Biochemist: A methionine at the end of a helix stands out at this site, with leucine and acidic side chains nearby. The target is UPF0251 protein SAMN05660652_02251, possibly just one domain of it, and the binder is a nanobody.

The target sequence: MVRPLKCRQISCNPASRYFKPAGIPLRELDEVVLKLDEIEAMRLTDLEGLYQIDAAQQMGISRQTIGNILKSAHAKIADALLNGKALRINSEEQTY

The starting nanobody: QVQLQESGGGLVQAGSSLRLACAATGSFDFILIMGWYRQAPGKQRGMVAIITAGGHTNYADSVKGRFTISRDNAKNTVYLQMNSLKPEDTATYYCHARILSIRGGRLVFSDYWGQGTQVTVSS

Co-folded model of the target and the binder:
């Protein structure tokens, strides 16, 4: 375990929370953190092919909000891929 | 497998408040979206309030300013604070969760519903 586990939930699976360059230990990589809203927005639009307005409806957010989320997500993916960083899936343990 | 357990419904007088709670339990990694929907007899189930993992909220117009959705991500629980209740708010309230589970490196997205809790508002 190169990095401390963030999740203490019953279903925590830390090995599945990273995508990284092969052959480099996680402790030697910078990280890019993907938020859960970013993952869901990318799933609905980039993977499932929904228009942003339809994906926003499924998420219960505005089209402008999903546009901002996608812009952030795409920048993070590009940064991780082009700069050889680890992508980490992160959940916030916050109350809203 | 995920279960949603609702609580907090009941019979109250118009103008009163209620707080609904819904806890998600079972085998999952993350909760993406939680929300409350309601259905009155003879009507379609409609969105009441939704909250994303990042705290973005959306409300039906009929409840804006009176209802507040919140979530405690550490407890996997969503709440609906219902103030200034009206007879028109009478319905069965259903909790909804969109769940992310990671299985063998694959992200699996699923939707779950609670059994419903009755809210009745008398005039």
């Amino acid at each position: 375990m190169v990095r401390p586990l963030k999740c203490r939930q019953i279903s925590c699976n830390p090995a599945s929370r990273y995508f990284k360059p092969a052959g480099i230990p996680l402790r030697e990589l910078d990280e890019v953190v993907l938020k859960l809203d970013e993952i869901e927005a990318m799933r609905l639009t980039d993977l499932e092919g929904l228009y942003q307005i339809d994906a926003a409806q499924q998420m219960g957010i505005s089209r402008q909000t999903i546009g901002n989320i996608l812009k952030s997500a795409h920048a993070k993916i590009a940064d991780a891929l082009l700069n050889g960083k680890a992508l980490r899936i992160n959940s916030e343990e916050q109350t809203y | 497998q995920v279960q949603l357990q609702e609580s907090g419904g009941g019979l109250v007088q118009a103008g009163s408040s209620l707080r609904l709670a819904c806890a998600a339990t079972g085998s999952f990694d993350f909760i993406l979206i939680m929300g409350w929907y309601r259905q009155a007899p003879g009507k379609q189930r409609g969105m009441v309030a939704i909250i994303t993992a990042g705290g973005h909220t959306n409300y039906a117009d009929s409840v804006k300013g009176r209802f507040t959705i919140s979530r405690d991500n550490a407890k996997n629980t969503v709440y609906l604070q219902m103030n200034s209740l009206k007879p028109e708010d009478t319905a069965t309230y259903y909790c909804h969760a969109r769940i992310l589970s990671i299985r063998g490196g694959r992200l699996v997205f699923s939707d779950y519903w609670g059994q419903g809790t009755q809210v009745t508002v008398s005039s």

Structural biologist: All structures and binding changes here come from computation, with nothing measured at the bench. Numbering runs sequentially along each chain, without an antibody scheme. Each mutant of the nanobody is compared with the reference, the best design so far.

Biochemist: Explain what G54W/G105W/F109W does to binding.

Structural biologist: Predicted binding is about unchanged, so the reference stays. In CDR2, Trp54 trades glycine's backbone hydrogen bond to target Asp37 for packing on target Leu36, Asp37, Glu40 and Met59. In CDR3, Trp105 reaches target Tyr18 and Phe19, and Trp109 hydrogen-bonds to target Glu40. But the pose shifts and nanobody Ile33, Ile50 and Thr52 lose contacts, perhaps cancelling the gains.

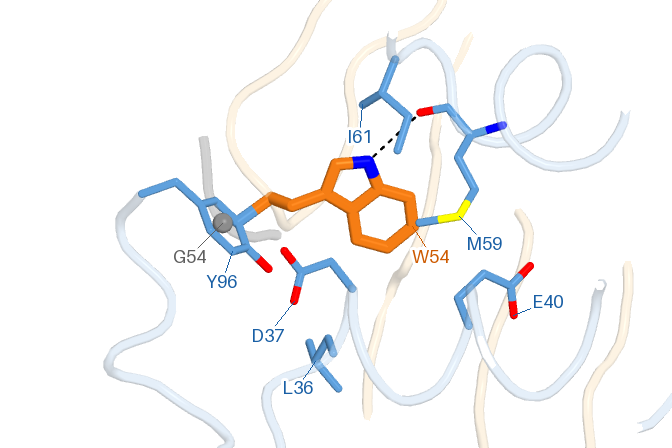
G54W near target Leu36, Asp37, Glu40 and Met59, with the old side chain gray, the new one orange and target residues blue. In every panel, a dashed line is a polar contact in that particular model; the text goes by what most predictions agree on, which may be fewer bonds.

Biochemist: Does L32K/T52K make it a weaker binder?

Structural biologist: Yes, much weaker by prediction. Leu32 in CDR1 rests on target Leu36 and Glu40, and Thr52 in CDR2 hydrogen-bonds to target Asp37. Lysines might seem suited to those acids, but no reliable pose emerges, possibly because snug packing and a short hydrogen bond are hard to replace.

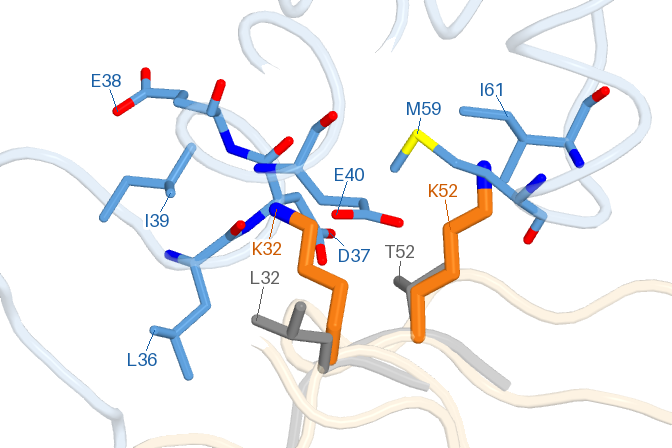
L32K/T52K laid onto the reference pose, near target Leu36, Asp37 and Glu40.

Biochemist: In short, what is the expected effect of A53V/G54W/G105W?

Structural biologist: It is expected to diminish binding. Nanobody Ala53 touches target Leu36, and its backbone bonds to target Asp37. The mutant's placement is uncertain. Both tryptophans were tolerated alongside F109W, so a branched valine may crowd this turn, though that is not isolated.

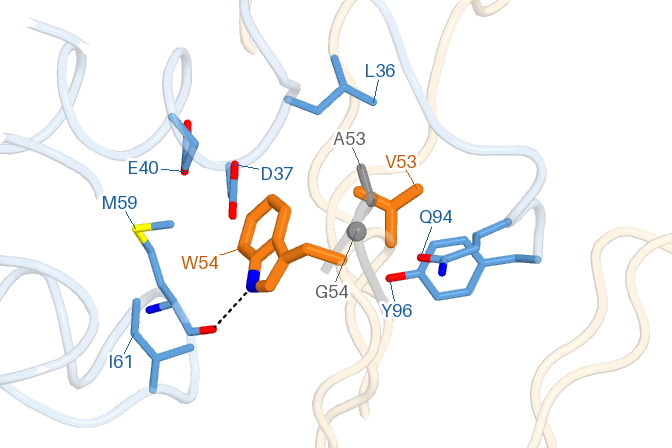
A53V and G54W near target Leu36, Asp37 and Met59.

Biochemist: Would I33Y/A53P/F109L be worth keeping?

Structural biologist: No, predicted binding declines sharply, with no dependable pose. In the reference, Ile33 of CDR1 meets target Met59, and Phe109 of CDR3 covers target Ile39 and Arg43. Leucine offers less surface there, while proline at nanobody position 53 removes a backbone NH that may serve target Asp37.

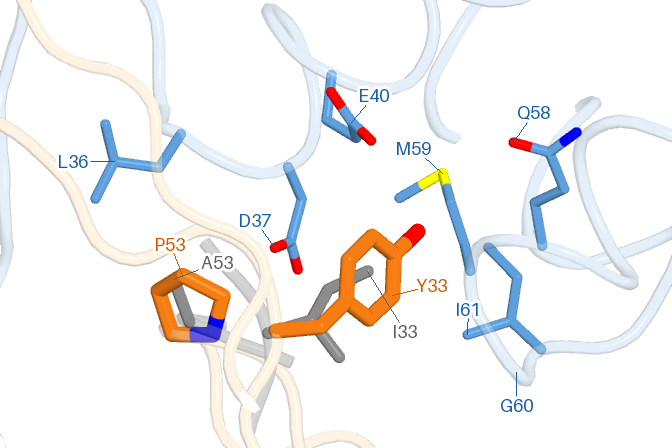
I33Y and A53P superimposed on the reference pose, near target Asp37 and Met59.

Biochemist: Is S27A/F28L/I31R an upgrade?

Structural biologist: No, a large predicted downgrade, and the docking becomes uncertain. Contacts hardly explain it: of these CDR1 residues, only Ile31 even grazes the target, at Leu36. They may support the loop's shape.

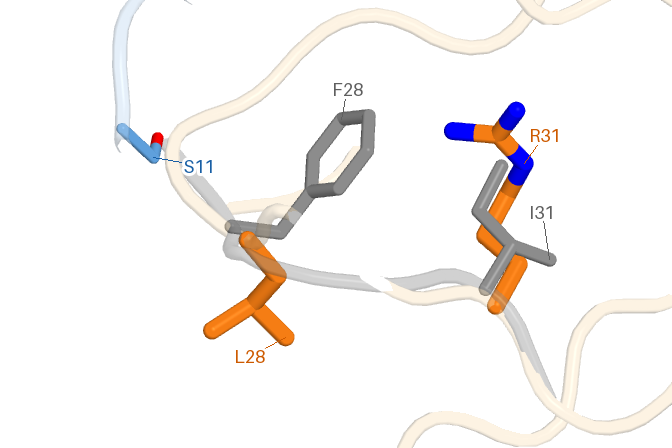
I31R and F28L laid onto the reference pose, with target Ser11.

Biochemist: What does F28L/L32I/I51T do to binding?

Structural biologist: It severely impairs modelled binding, leaving no trustworthy pose. Nanobody Phe28 has no steady contact, and Ile51 only brushes target Tyr96. Isoleucine branches closer to the backbone than leucine, which might spoil the fit of nanobody position 32 against target Leu36 and Glu40.

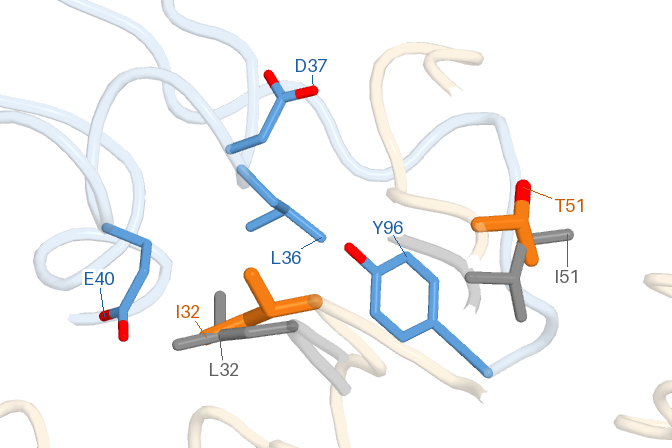
L32I and I51T near target Leu36, Glu40 and Tyr96.

Biochemist: Is the G54W/R103P mutant a weaker binder?

Structural biologist: It is predicted to be stronger, in fact, and becomes the reference. Trp54 again spreads over target Leu36, Asp37, Glu40 and Met59, hydrogen-bonding to the Met59 backbone. The pose shifts with the same losses as before, while nanobody Arg98 bonds to target Gln58 and nanobody Leu107 reaches target Phe19 and Ile89. Position 103 in CDR3 has no steady contact either way; proline may stiffen the loop.

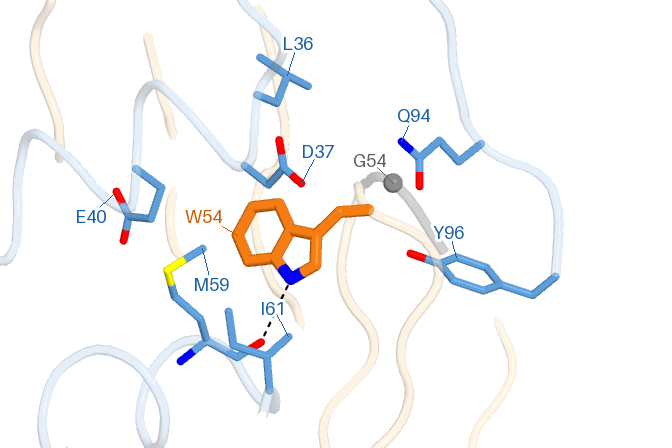
G54W near target Leu36, Asp37, Glu40 and Met59.

Biochemist: What should I expect from L107H/F109L?

Structural biologist: Expect much poorer binding; the complex cannot be placed with confidence. Both residues are in CDR3, Leu107 against target Phe19 and Ile89, and Phe109 against target Ile39 and Arg43. A polar histidine and a smaller leucine probably cover these largely hydrophobic surfaces less well.

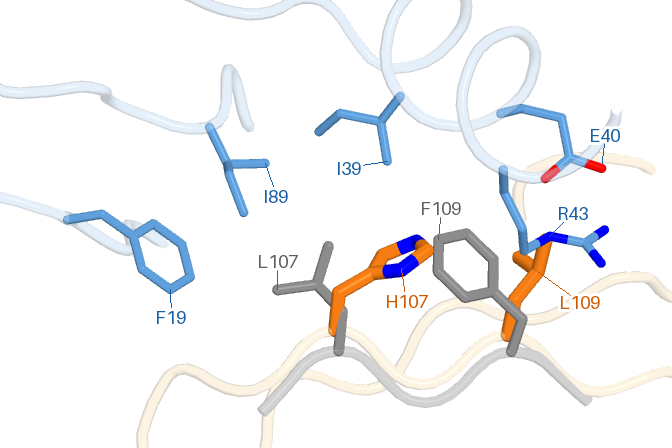
L107H/F109L overlaid on the reference pose, near target Phe19, Ile39, Arg43 and Ile89.

Biochemist: If I33L/L107I were adopted, would it help?

Structural biologist: No, computed binding falls steeply and the pose is unresolved. Nanobody Ile33 now only skims target Gln58 and Met59, while Leu107 lies on target Phe19 and Ile89. Both swaps merely move a branch point, so shape seems to matter beyond hydrophobicity.

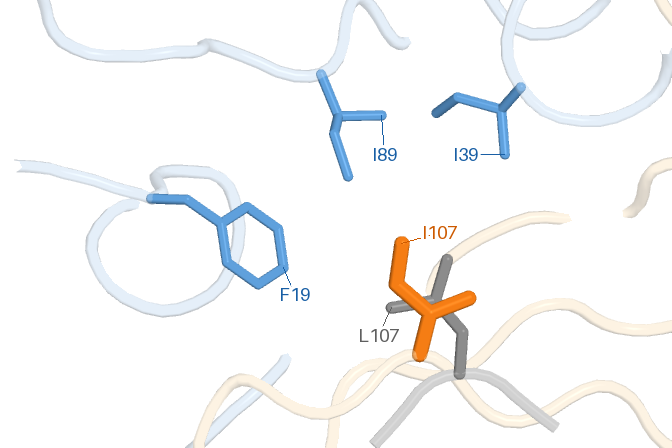
L107I near target Phe19, Ile39 and Ile89.

Biochemist: Does I51V/L100V count as an upgrade?

Structural biologist: No, a major downgrade in the prediction, without a convincing pose. Ile51 in CDR2 has no steady contact and Leu100 in CDR3 only grazes target Leu36, so the interface offers little explanation.

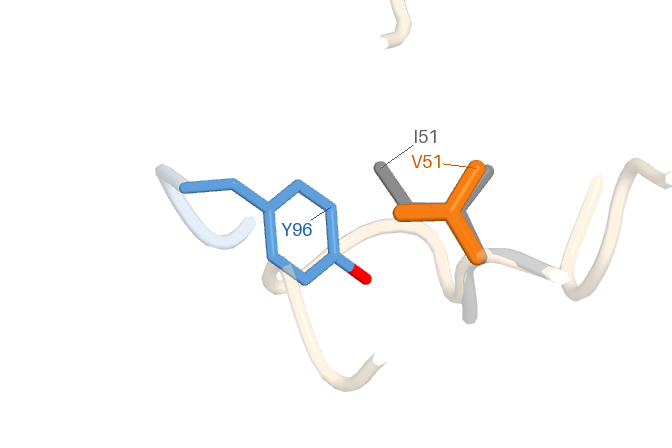
I51V laid onto the reference pose, with target Tyr96.

Biochemist: Explain the effect of L32R/T52Y/F109L.

Structural biologist: It greatly impairs predicted binding, and no arrangement is reliable. Arginine replaces the nanobody leucine on target Leu36 and Glu40, tyrosine adds bulk where Thr52 has a backbone bond with target Tyr96, and the ring over target Ile39 and Arg43 goes. Any of these could be responsible.

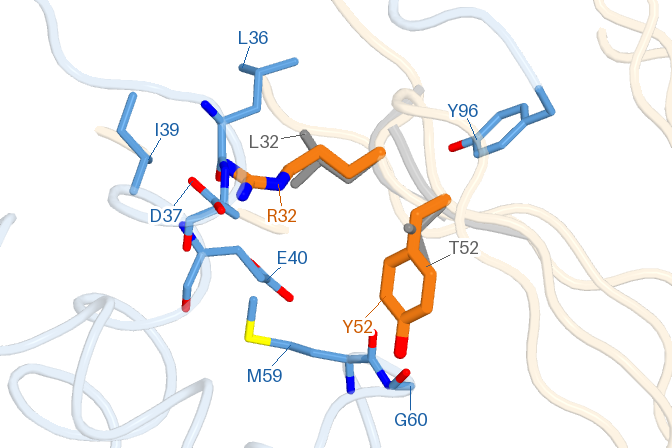
T52Y and L32R superimposed on the reference pose, near target Leu36, Glu40 and Tyr96.

Biochemist: Does G105W/F109W weaken the binder?

Structural biologist: No, modelled binding strengthens, and this is the new reference. Nanobody Gly105 scarcely reached target Phe19, whereas Trp105 lies across the target's strands, on Arg17, Tyr18, Phe19, Leu87, Arg88 and Ile89. Trp109 keeps phenylalanine's packing and adds a hydrogen bond to target Glu40, which an indole NH allows. Nanobody Leu107 moves from target Phe19 to Ile39. Only Pro103 separates this design from the first mutant, so the proline appears to help indirectly.

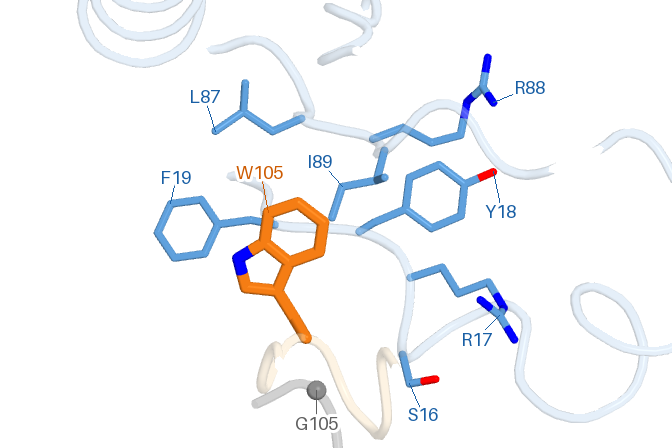
G105W near target Arg17, Tyr18, Phe19, Leu87, Arg88 and Ile89.

Biochemist: Briefly, what is expected of H56N/S101D/V108T?

Structural biologist: It is expected to enhance binding, and it takes over as the reference. In CDR2, His56 leaned on target Ile61; the smaller Asn56 keeps that contact and hydrogen-bonds to the target's Gly60 backbone. Positions 101 and 108 in CDR3 make no steady contact before or after, although nearby Gly104 gains a backbone bond with target Ser16. The credit cannot be divided.

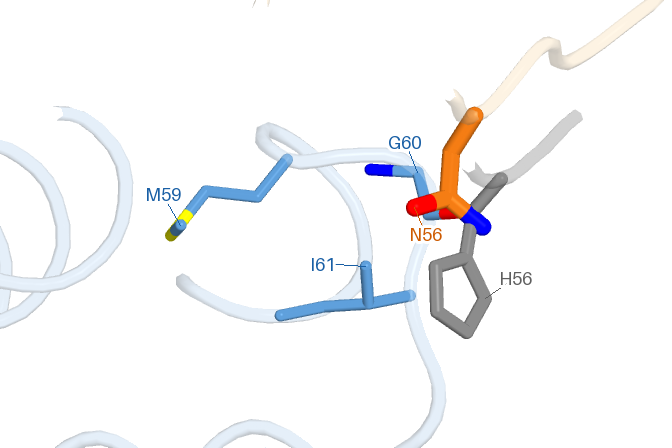
H56N near target Met59, Gly60 and Ile61.

Biochemist: Is F28Y/A53Y worth adopting?

Structural biologist: No, predicted binding drops heavily. Nanobody position 28 loses its faint touch on target Ile10. Tyr53 reaches further than alanine, packing on target Leu36 and Glu93 and bonding to the target's Ser91 backbone. But nanobody Phe30 leaves target Ile89, and the bonds from Trp54 to target Met59 and from Gly104 to target Ser16 disappear. The new contacts seem to cost established ones.

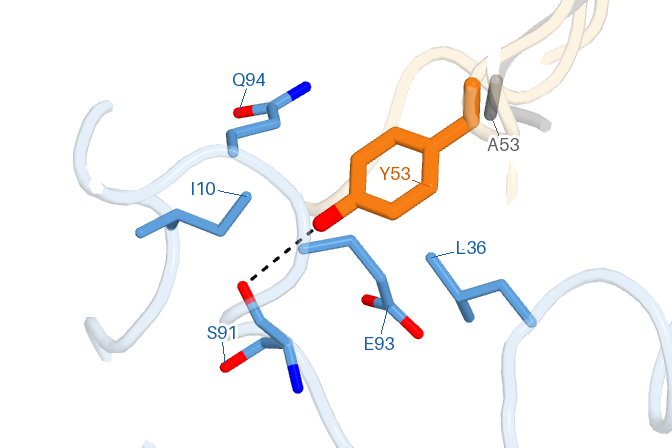
A53Y near target Leu36, Ser91 and Glu93.

Biochemist: Is I50P/T57N/W105I an upgrade?

Structural biologist: No, a steep computed downgrade, with the pose in doubt. In CDR2, Ile50 and Thr57 only brush target Gln58 and Gly60, respectively. Isoleucine probably cannot span the target's strands as Trp105 does, and proline may distort the nanobody's own strand.

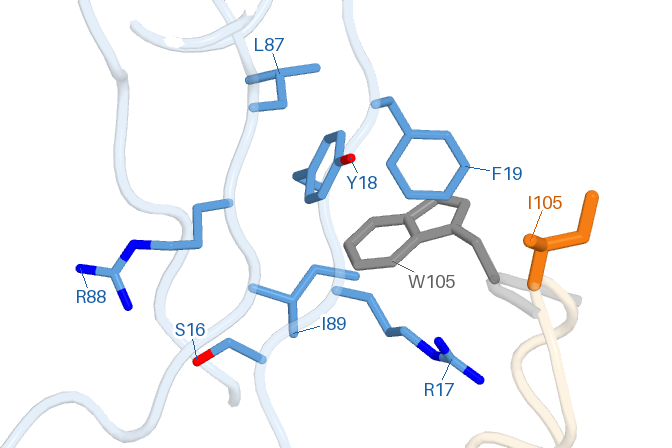
W105I near target Arg17, Phe19 and Ile89.

Biochemist: How does F30M/G104A affect binding?

Structural biologist: It badly impairs predicted binding and yields no settled pose. Phe30 in CDR1 sits on target Leu36, Ile89 and Ser91, where flexible methionine may be a poor substitute for a ring. Alanine could also restrict the CDR3 turn that lets Gly104 bond with target Ser16.

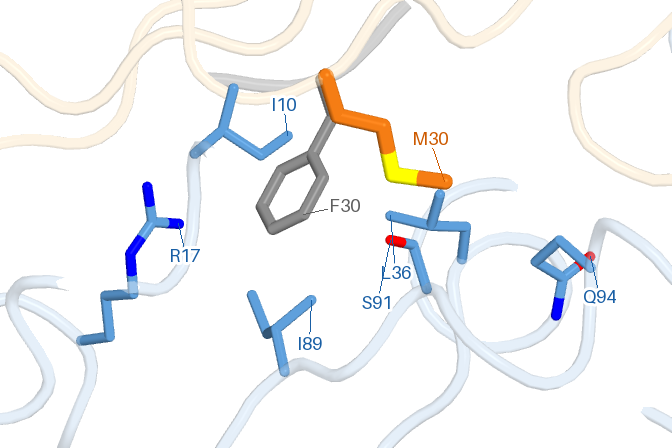
F30M overlaid on the reference pose, near target Leu36, Ile89 and Ser91.

Biochemist: Would F30L/T52D give a weaker binder?

Structural biologist: Yes, far weaker in the prediction, and its position is unclear. The nanobody again loses the ring on target Leu36 and Ile89. Thr52 hardly touches target Met59, but aspartate there brings negative charge toward an already acidic helix. Either could hurt.

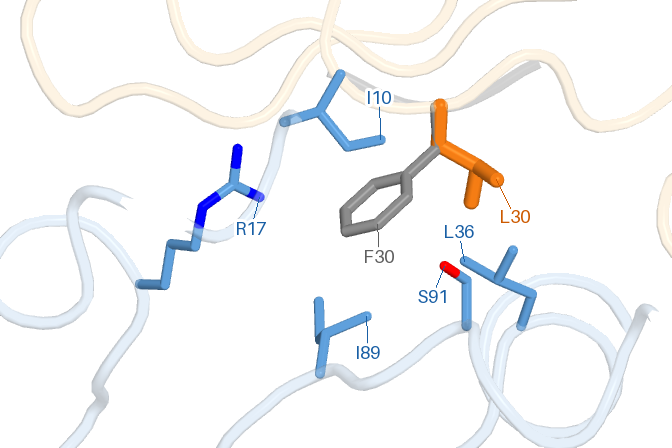
F30L laid onto the reference pose, near target Leu36, Ile89 and Ser91.

Biochemist: What is the expected effect of I50F/I51T/L107F?

Structural biologist: It is expected to improve binding, making it the reference. Nanobody Ile50 only grazed target Gln58, whereas Phe50 packs on target Met59 and Gly60. Phe107 keeps leucine's contacts with target Ile39 and Ile89, perhaps filling the space better, and position 51 stays off the interface. Framework Asn73 gains a hydrogen bond to target Glu93, while the Gly104 bond to target Ser16 is lost. No single mutation can claim the gain.

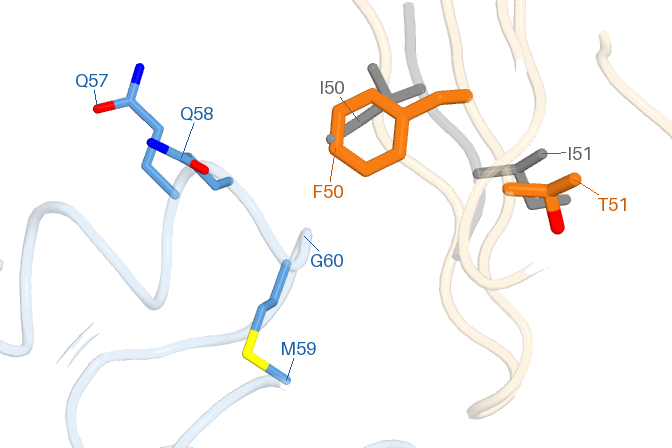
I50F and I51T near target Gln58, Met59 and Gly60.

Biochemist: Which design is best overall?

Structural biologist: That last one, carrying I50F/I51T/G54W/H56N/S101D/R103P/G105W/L107F/V108T/F109W. Its interface is confidently modelled, and its predicted binding is far better than the starting nanobody's.

Its sequence: QVQLQESGGGLVQAGSSLRLACAATGSFDFILIMGWYRQAPGKQRGMVAFTTAWGNTNYADSVKGRFTISRDNAKNTVYLQMNSLKPEDTATYYCHARILDIPGWRFTWSDYWGQGTQVTVSS

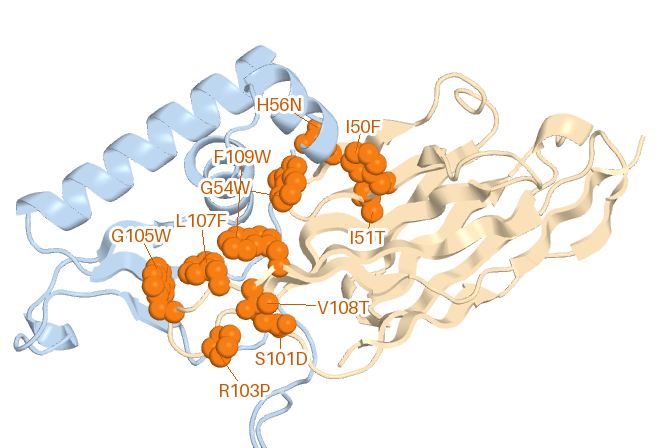
The whole final complex, with the target pale blue, the nanobody pale orange and side chains that differ from the start as orange spheres.

Biochemist: So what does this target want from a binder?

Structural biologist: The predictions favor broad aromatic side chains on two surfaces. On the target's helices, nanobody Trp54 and Phe50 meet Met59, Leu32 rests on Leu36, and Trp109 lies on Arg43. On the target's strands, Trp105 covers Arg17 to Phe19 and Leu87 to Ile89. Nanobody Phe30 and Phe107 link the two, joining target Ile89 to Leu36 and Ile39, respectively.

Polar contacts complete the fit. Target Glu40 takes a salt bridge from Arg98 and a hydrogen bond from Trp109, and target Arg17 pairs with nanobody Asp29. Proline is favored at nanobody position 103, despite making no steady contact.

The predictions disfavor mutants with smaller replacements for the rings at nanobody positions 30, 105 and 109, charges at 32 or 52, or anything larger than alanine at 53. Those mutations all came in combinations, so individual blame is uncertain, and even conservative swaps away from the interface deserve caution.